Target, an antitoxin Xre/MbcA/ParS-like toxin-binding domain-containing protein: MTKVTESPATVYQATPRTIKSGPALMEWRRERGISRKLFAEMADFSERKLATYEKAMDIPEKVQRPITETVHLIQALTDLAGDSEALADWLHTPNPAFGKATPISLITAGESHQLWEMVHQLRQGTFQ

Starting design, a 72-residue minibinder: QKISKSKKEKELEEIVKKYLKKAKKAKNDKEFLELVDQLVKEVSEYFPSKGRSRFAFKIYNKLVREYQKNQQ

Co-folded model of the target and the binder:
């Protein structure tokens, strides 16, 4: 039982290195305002499949890697965007850096490395 | 003290204003992306790497909005 339930208004809990529990994934996602629909879209799962994983006490081993990768990509992009609403908007907006493709379309096409390259470039103070 | 802007903040504001004006005039995506590259390099000296990426991303998206207004 927690003695005090309030938390800072804009500070999320730390993102764990891996999320192995379905309920922990749901909590992590909800705390950050990430809808099941958006997470499923980014992970390239159906929303129903993700709901099944979120109910499992242990996330199936075969999908732990894509789930963990999606969690970390969301964390990196949210750190840049400032909040989940800005992230969702950015993901669905055509972007000149990607030849006017939307960032979400790159993820579903298996091209998320392009988003990671952008994150890397911005962290280094370059943009190519 | 907290009310007045630091010299660093004033310099950054002027840089952002300069690039917003340039983004409005960019003729195509290639020219626009060259402006973004210049902006990111110019502001890189003001931040540790983590703060730099957040600032650059925020300003990049402002530039995109201004550029897209001109393309619409």
């Amino acid at each position: 039982m927690t003695k005090v339930t309030e938390s800072p208004a804009t500070v999320y809990q730390a993102t764990p290195r891996t999320i192995k529990s379905g309920p922990a994934l749901m909590e992590w996602r909800r705390e950050r305002g990430i809808s099941r629909k958006l997470f499923a879209e980014m992970a390239d799962f159906s929303e129903r499949k993700l709901a099944t994983y979120e109910k499992a006490m242990d996330i199936p081993e075969k999908v732990q890697r894509p789930i963990t990768e999606t969690v970390h990509l969301i964390q990196a992009l949210t750190d840049l965007a400032g909040d989940s609403e800005a992230l969702a908007d950015w993901l669905h907006t055509p972007n000149p850096a990607f030849g006017k493709a939307t960032p979400i379309s790159l993820i579903t096409a298996g091209e998320s490395h392009q988003l990671w390259e952008m994150v890397h470039q911005l962290r280094q103070g370059t943009f190519q | 003290q907290k009310i007045s802007k630091s010299k660093k903040e004033k310099e950054l504001e002027e840089i952002v204003k300069k690039y917003l004006k340039k983004a409005k005039k960019a003729k195509n995506d290639k020219e626009f992306l060259e402006l973004v590259d210049q902006l990111v390099k110019e502001v890189s000296e003001y931040f540790p790497s983590k703060g730099r990426s957040r600032f650059a991303f925020k300003i990049y998206n402002k530039l995109v909005r201004e550029y897209q207004k001109n393309q619409q």

The site comprised a hydrophobic patch on the target's helices (Leu80, Ala81, Trp90, Met118, Leu122), the nearby acids Asp79 and Asp89, and two loops, one bearing Pro96 and Lys100, the other Gly125 to Phe127. Binder helix 3 lay across the patch, while helix 2 met the loops. All structures and outcomes here were computed by structure prediction, and none was measured in a lab. Each variant was made from, and compared with, the best design so far, called the baseline.

## Asp37 to glycine

Consider D37G, which was predicted to improve binding. On binder helix 2, Asp37 had rested against target Phe127 and hydrogen-bonded to its backbone, whereas glycine only grazed that residue. Lost contacts do not explain a gain, though removing a charge from beside an aromatic ring may have helped. D37G was kept.

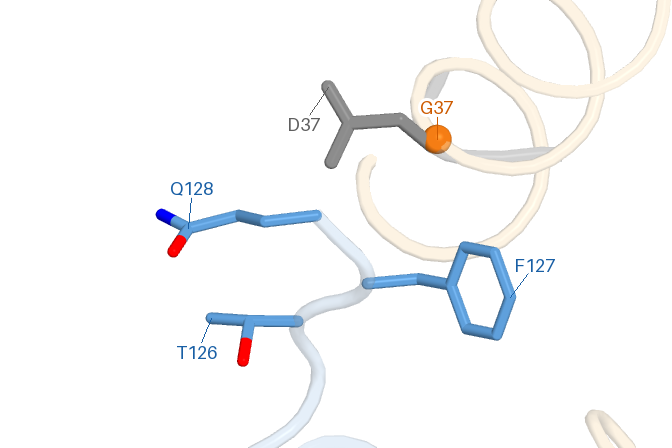
D37G near target Thr126, Phe127 and Gln128, with the old side chain in gray, the new residue in orange and the target's residues in blue. Here and below, any dashes link polar atoms that lie close in one sampled model; the text goes by what most predictions agree on, which may be fewer bonds.

## Ser53 to alanine

For the binder carrying S53A, predicted association with the target was favored over the baseline. Both side chains sat on helix 3 against target Leu122 and Arg123. Alanine probably suited this spot because it preserved the fit without a hydroxyl that would have to shed water next to a leucine. S53A joined the baseline.

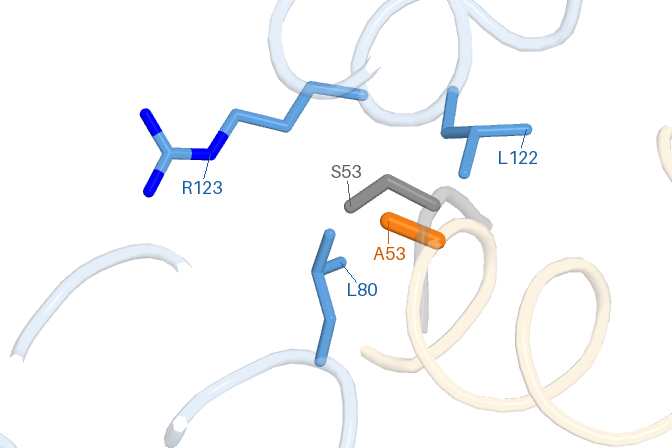
S53A beside target Leu80, Leu122 and Arg123.

## Asn61 to histidine

With N61H on the binder, computed affinity matched the baseline. Asn61, on helix 3, had hydrogen-bonded to target Trp90. Histidine bonded to Asp89 instead and leaned on Trp90 and Thr93, while binder Tyr60 stopped packing against target Asn95. The gains and losses apparently cancelled, and the substitution was not adopted.

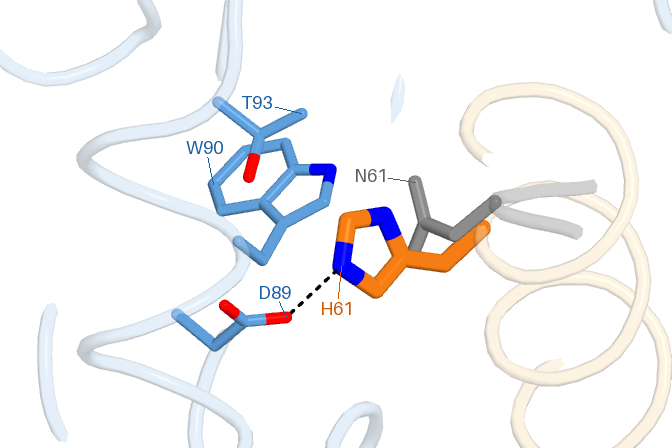
N61H with target Asp89, Trp90 and Thr93.

## Leu33 to aspartate

L33D was predicted to make a far poorer binder than the baseline. Leu33, on helix 2, had spanned both target loops, touching Pro96, Ala97 and Phe127. The variant could not be placed reliably, so its contacts are unknown, but a short, charged side chain is a plausible mismatch for that nonpolar surface. Leucine stayed.

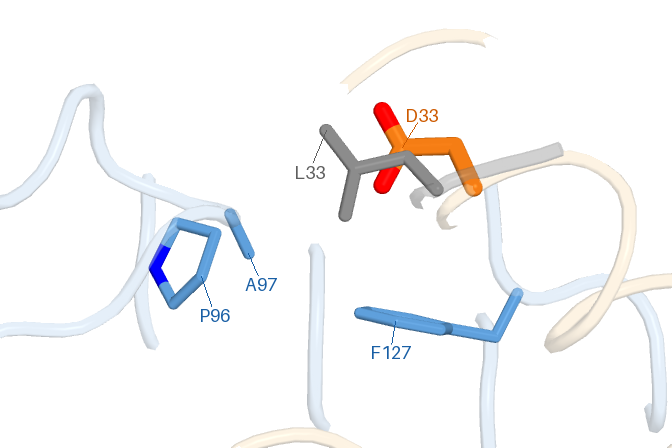
L33D with target Pro96, Ala97 and Phe127.

## Ala53 to leucine

The computed verdict on A53L was strongly detrimental. Alanine had fitted against target Leu122 and Arg123, and with leucine no dependable binding arrangement emerged. Since both are nonpolar, the likely problem was size. The variant was dropped.

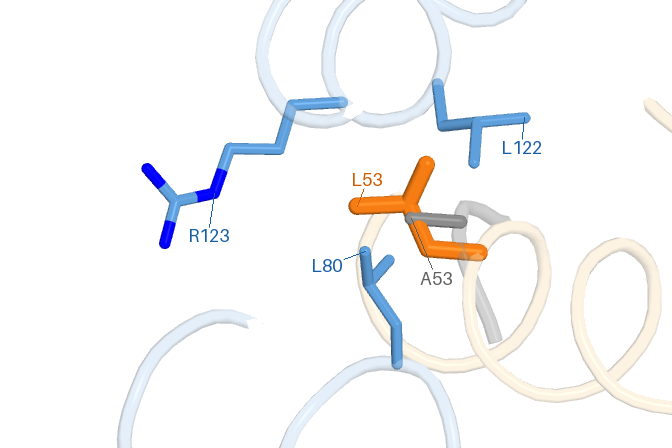
A53L with target Leu80, Leu122 and Arg123.

## Positions 33, 56 and 57

L33K/A56S/F57Y against the baseline gave a large predicted advantage to the baseline, which was retained. On the binder, Leu33 had covered target Pro96, Ala97 and Phe127, Ala56 had brushed Leu122, and Phe57 had reached across the hydrophobic patch. The variant had no trustworthy placement. Each substitution added polarity facing nonpolar surface, but the loss cannot be assigned to any one of them.

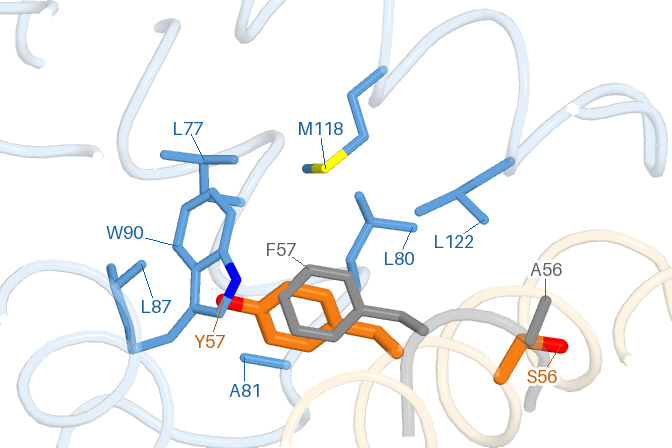
F57Y and A56S among target residues including Leu80, Ala81, Trp90, Met118 and Leu122.

## Phe32 to histidine

Next came F32H, which was predicted to worsen binding greatly. Like phenylalanine, histidine at this helix 2 position lay against target Pro96, and the only contact lost was the packing of binder Tyr60 on target Asn95. That hardly accounts for so large a drop, although a smaller, more polar ring may be a poorer partner for proline. Phe32 remained.

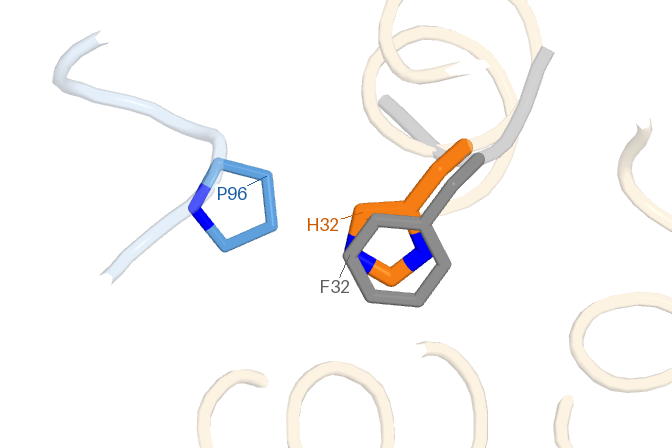
F32H next to target Pro96.

## Val40 to glutamate

For the binder carrying V40E, modelled association was disfavored relative to the baseline. Val40, on helix 2, had nestled against target Gly125, Thr126 and Phe127. Glutamate kept the last two and added a hydrogen bond to the Phe127 backbone.

Other contacts shifted too. Binder Leu33 left target Ala97 and Phe127, and the hydrogen bond to the target's Gly125 backbone passed from binder Ser44 to Arg52. New packing by binder Asp29 and Ala56 apparently could not offset a charge amid nonpolar contacts. Valine was kept.

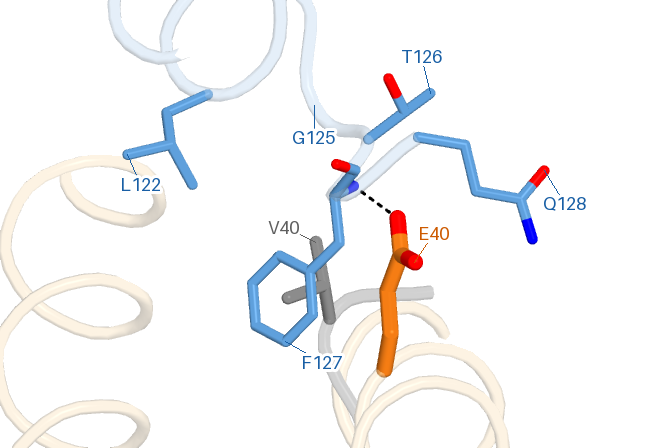
V40E beside target Leu122 and the loop from Gly125 to Gln128.

## Ala53 to arginine

With A53R on the binder, predicted affinity fell far below the baseline, and the partners had no reliable arrangement. Arginine would bring both bulk and positive charge to where alanine had met target Leu122 and Arg123, and either could have hurt. It was discarded.

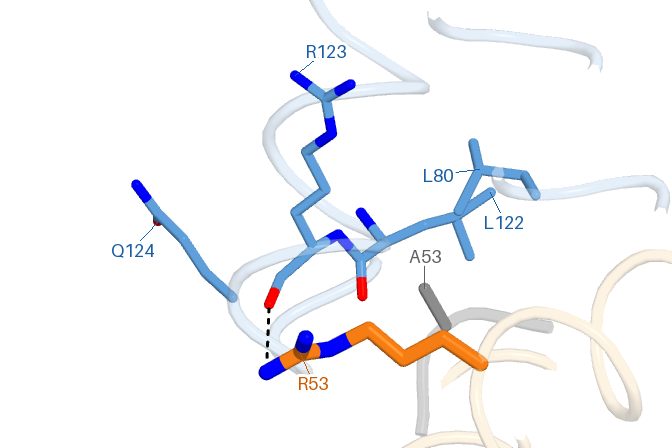
A53R with target Leu80, Leu122, Arg123 and Gln124.

## Ala53 to methionine

A53M was expected to make a much poorer binder than the baseline. No credible complex showed what replaced alanine's contacts with target Leu122 and Arg123. Methionine is flexible and uncharged, so the result strengthened the inference that room was limited. Alanine stayed.

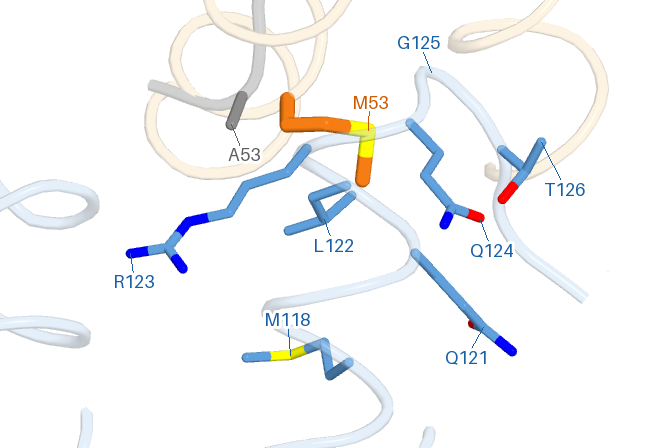
A53M, with the variant laid onto the earlier design's pose, near target Met118 and Gln121 to Thr126.

## Positions 61, 64 and 65

The computed verdict on N61H/V64I/R65K was beneficial. Along binder helix 3, His61 exchanged asparagine's hydrogen bond to target Trp90 for one to Asp89 and lay against Trp90 and Thr93. Ile64 kept valine's contact with target Pro96. Lys65 formed a salt bridge with target Asp89, a pairing that Arg65 had made in the starting design but no longer held steadily.

Elsewhere, binder Arg54 gained a salt bridge to target Asp79, while binder Ser44 lost its bond to target Gly125 and binder Tyr60 its packing on target Asn95. N61H alone had been neutral, so the gain presumably required one or both of the others, perhaps together with it. All three were carried forward.

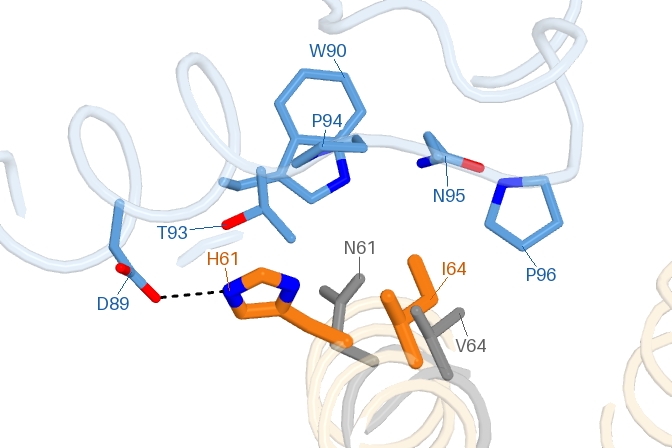
N61H and V64I with target Asp89, Trp90 and Thr93 to Pro96.

## Arg54 to lysine

R54K against the baseline was a tie in predicted binding. Arg54, on helix 3, had held target Asp79 through a salt bridge and a backbone hydrogen bond. Lysine gave up both and rested on target Leu80, suggesting that those polar links were replaceable. The baseline was unchanged.

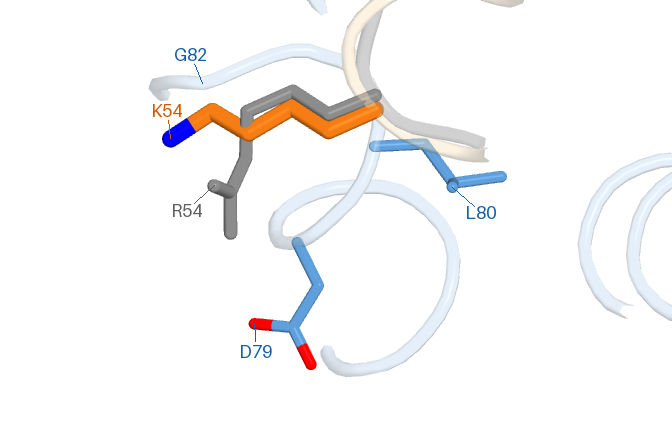
R54K near target Asp79, Leu80 and Gly82.

## Val40 to isoleucine

Consider V40I, which was predicted to leave binding much as it was. Isoleucine retained target Gly125 and Phe127 and traded Thr126 for Leu122, while binder Arg52 slipped off Gly125. The position seemed to accept a slightly larger nonpolar side chain without profiting from it, and valine remained.

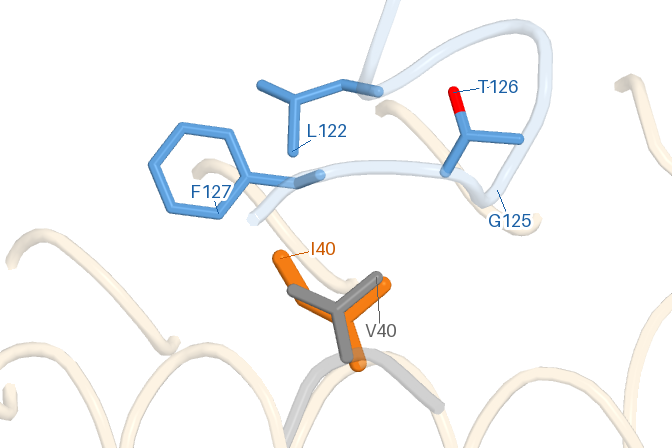
V40I beside target Leu122, Gly125, Thr126 and Phe127.

## Lys2 to asparagine

For the binder carrying K2N, modelled association was on par with the baseline. Position 2 lay in a loop at the binder's N-terminus, and neither residue made lasting contact with the target, consistent with the lack of effect. K2N was not kept.

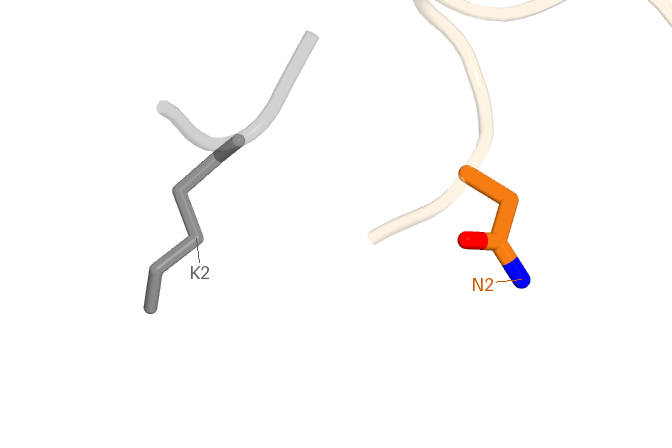
K2N, with the old binder laid onto the new pose and no target residue close enough to draw.

## Ala53 to arginine on the updated baseline

With A53R on the updated binder, computed affinity decreased sharply. This time contacts could be read. Arginine left target Leu122, lay against Leu80 and Arg123, and formed a salt bridge with Asp79, but its charge sat close to that of Arg123. Binder Arg52 also lost target Gly125. Repulsion may have contributed, yet bulk better explains why leucine and methionine also fared badly. Ala53 was retained.

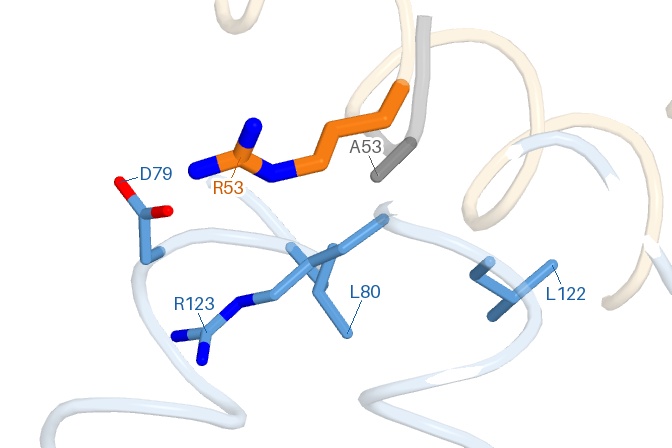
A53R among target Asp79, Leu80, Leu122 and Arg123.

## Ile64 to serine

I64S was expected to bind about as well as the baseline. Isoleucine had pressed on target Pro96, whereas serine only skimmed Pro94 and Pro96. Binder Tyr60 picked up contacts with target Asn95 and Ala97, as did binder Gln68 with Pro94. Meanwhile, target Phe127 lost binder Leu33, and target Gly125 lost binder Val40 and Arg52. These shifts may have balanced out, and isoleucine stayed.

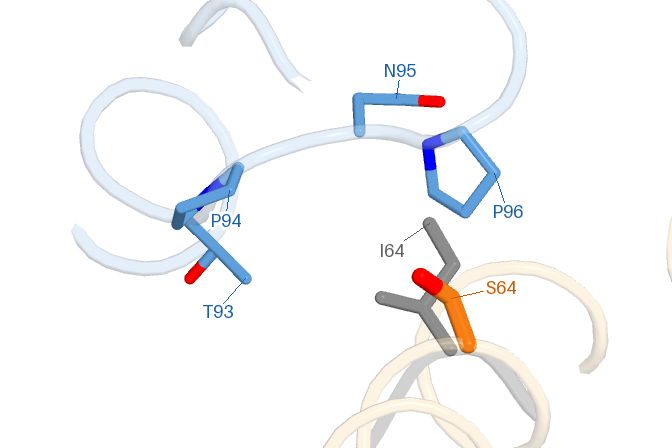
I64S next to target Thr93, Pro94, Asn95 and Pro96.

## Asp29 to glutamate

The computed verdict on D29E was detrimental. Asp29, on helix 2, had touched target Pro96 and formed a salt bridge with Lys100. Glutamate touched both but lost the bridge, and binder Arg52 came away from target Gly125. The extra methylene probably put the same charge in a less useful place. Aspartate was kept.

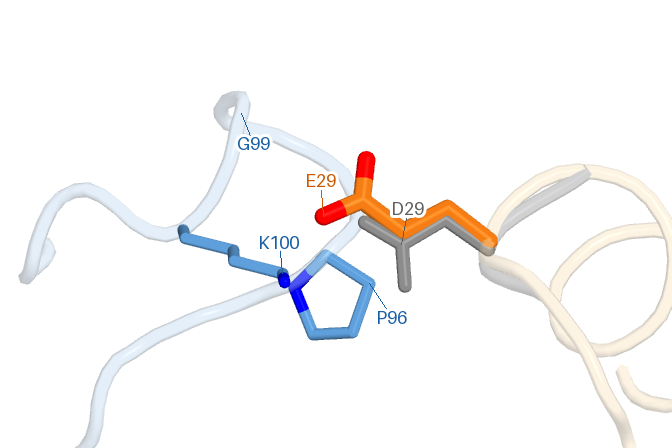
D29E with target Pro96, Gly99 and Lys100.

## Tyr60 to methionine

Y60M against the baseline gave the predicted advantage to the variant. Tyr60, on helix 3, had hydrogen-bonded to target Asn95 and leaned on Phe127. Methionine surrendered the bond but reached both Leu122 and Phe127. Its flexible, nonpolar chain probably fitted those residues better than a rigid ring did. Y60M entered the baseline.

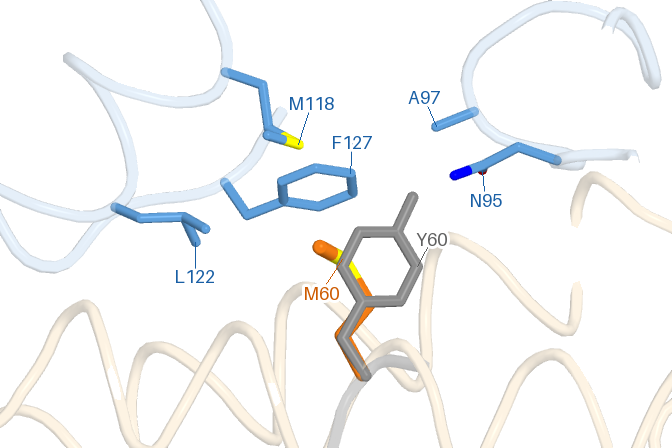
Y60M among target Asn95, Ala97, Met118, Leu122 and Phe127.

## Arg52 to tryptophan

Next came R52W, which was predicted to worsen binding. Arg52, on helix 3, had rested on target Gly125, and tryptophan extended that contact to Leu122 and Arg123. However, binder Leu33 lost target Phe127 and binder Val40 lost target Gly125. The large ring may have won its contacts at the expense of helix 2, and it was not adopted.

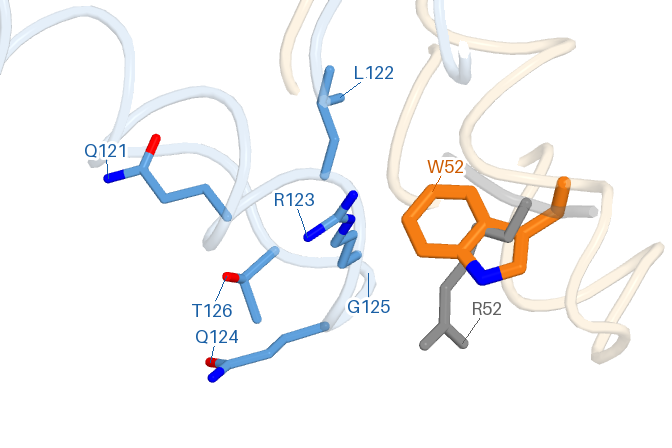
R52W alongside target Gln121 to Thr126.

## The resulting design

The best design carried D37G/S53A/Y60M/N61H/V64I/R65K. It was predicted to bind far better than the starting design, and its interface was modelled with confidence.

Final sequence: QKISKSKKEKELEEIVKKYLKKAKKAKNDKEFLELVGQLVKEVSEYFPSKGRARFAFKIMHKLIKEYQKNQQ

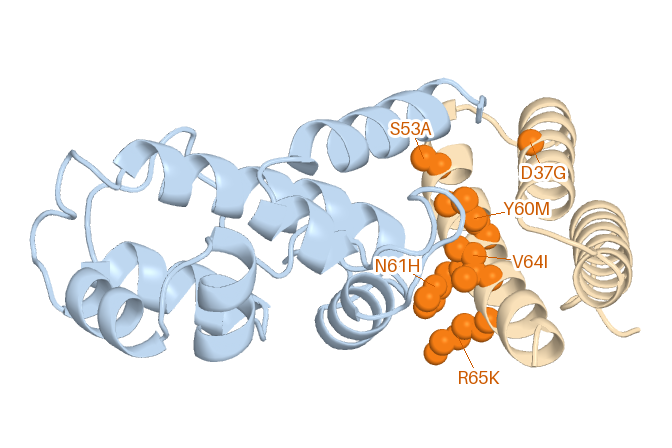
The whole final complex, with the target in pale blue, the binder in pale orange and side chains that differ from the start as orange spheres.

## What this target wants from a binder

The predictions favored a close-fitting nonpolar core. On binder helix 2, that meant Phe32 and Leu33 against target Pro96, with Leu33, Val36 and a valine or isoleucine at 40 around target Phe127. Glycine was preferred to aspartate at 37. On helix 3, Phe57 covered the hydrophobic patch, though it was never varied alone, and methionine at 60 did better than tyrosine. Position 53, facing target Leu122 and Arg123, called for a small side chain, with alanine the best of those tried.

Around this core, the predictions favored binder Asp29 paired with target Lys100, and the combination of His61, Ile64 and Lys65 along target Asp89, Trp90 and Pro96. Binder positions 2, 54 and 64 tolerated the single substitutions tried there.

The changes to avoid, by these predictions, were bulk at 53, acids at 33 or 40, histidine at 32, a longer acid at 29 and tryptophan at 52. New hydrogen bonds, salt bridges or packing did not pay when the existing nonpolar fit was disturbed along with them.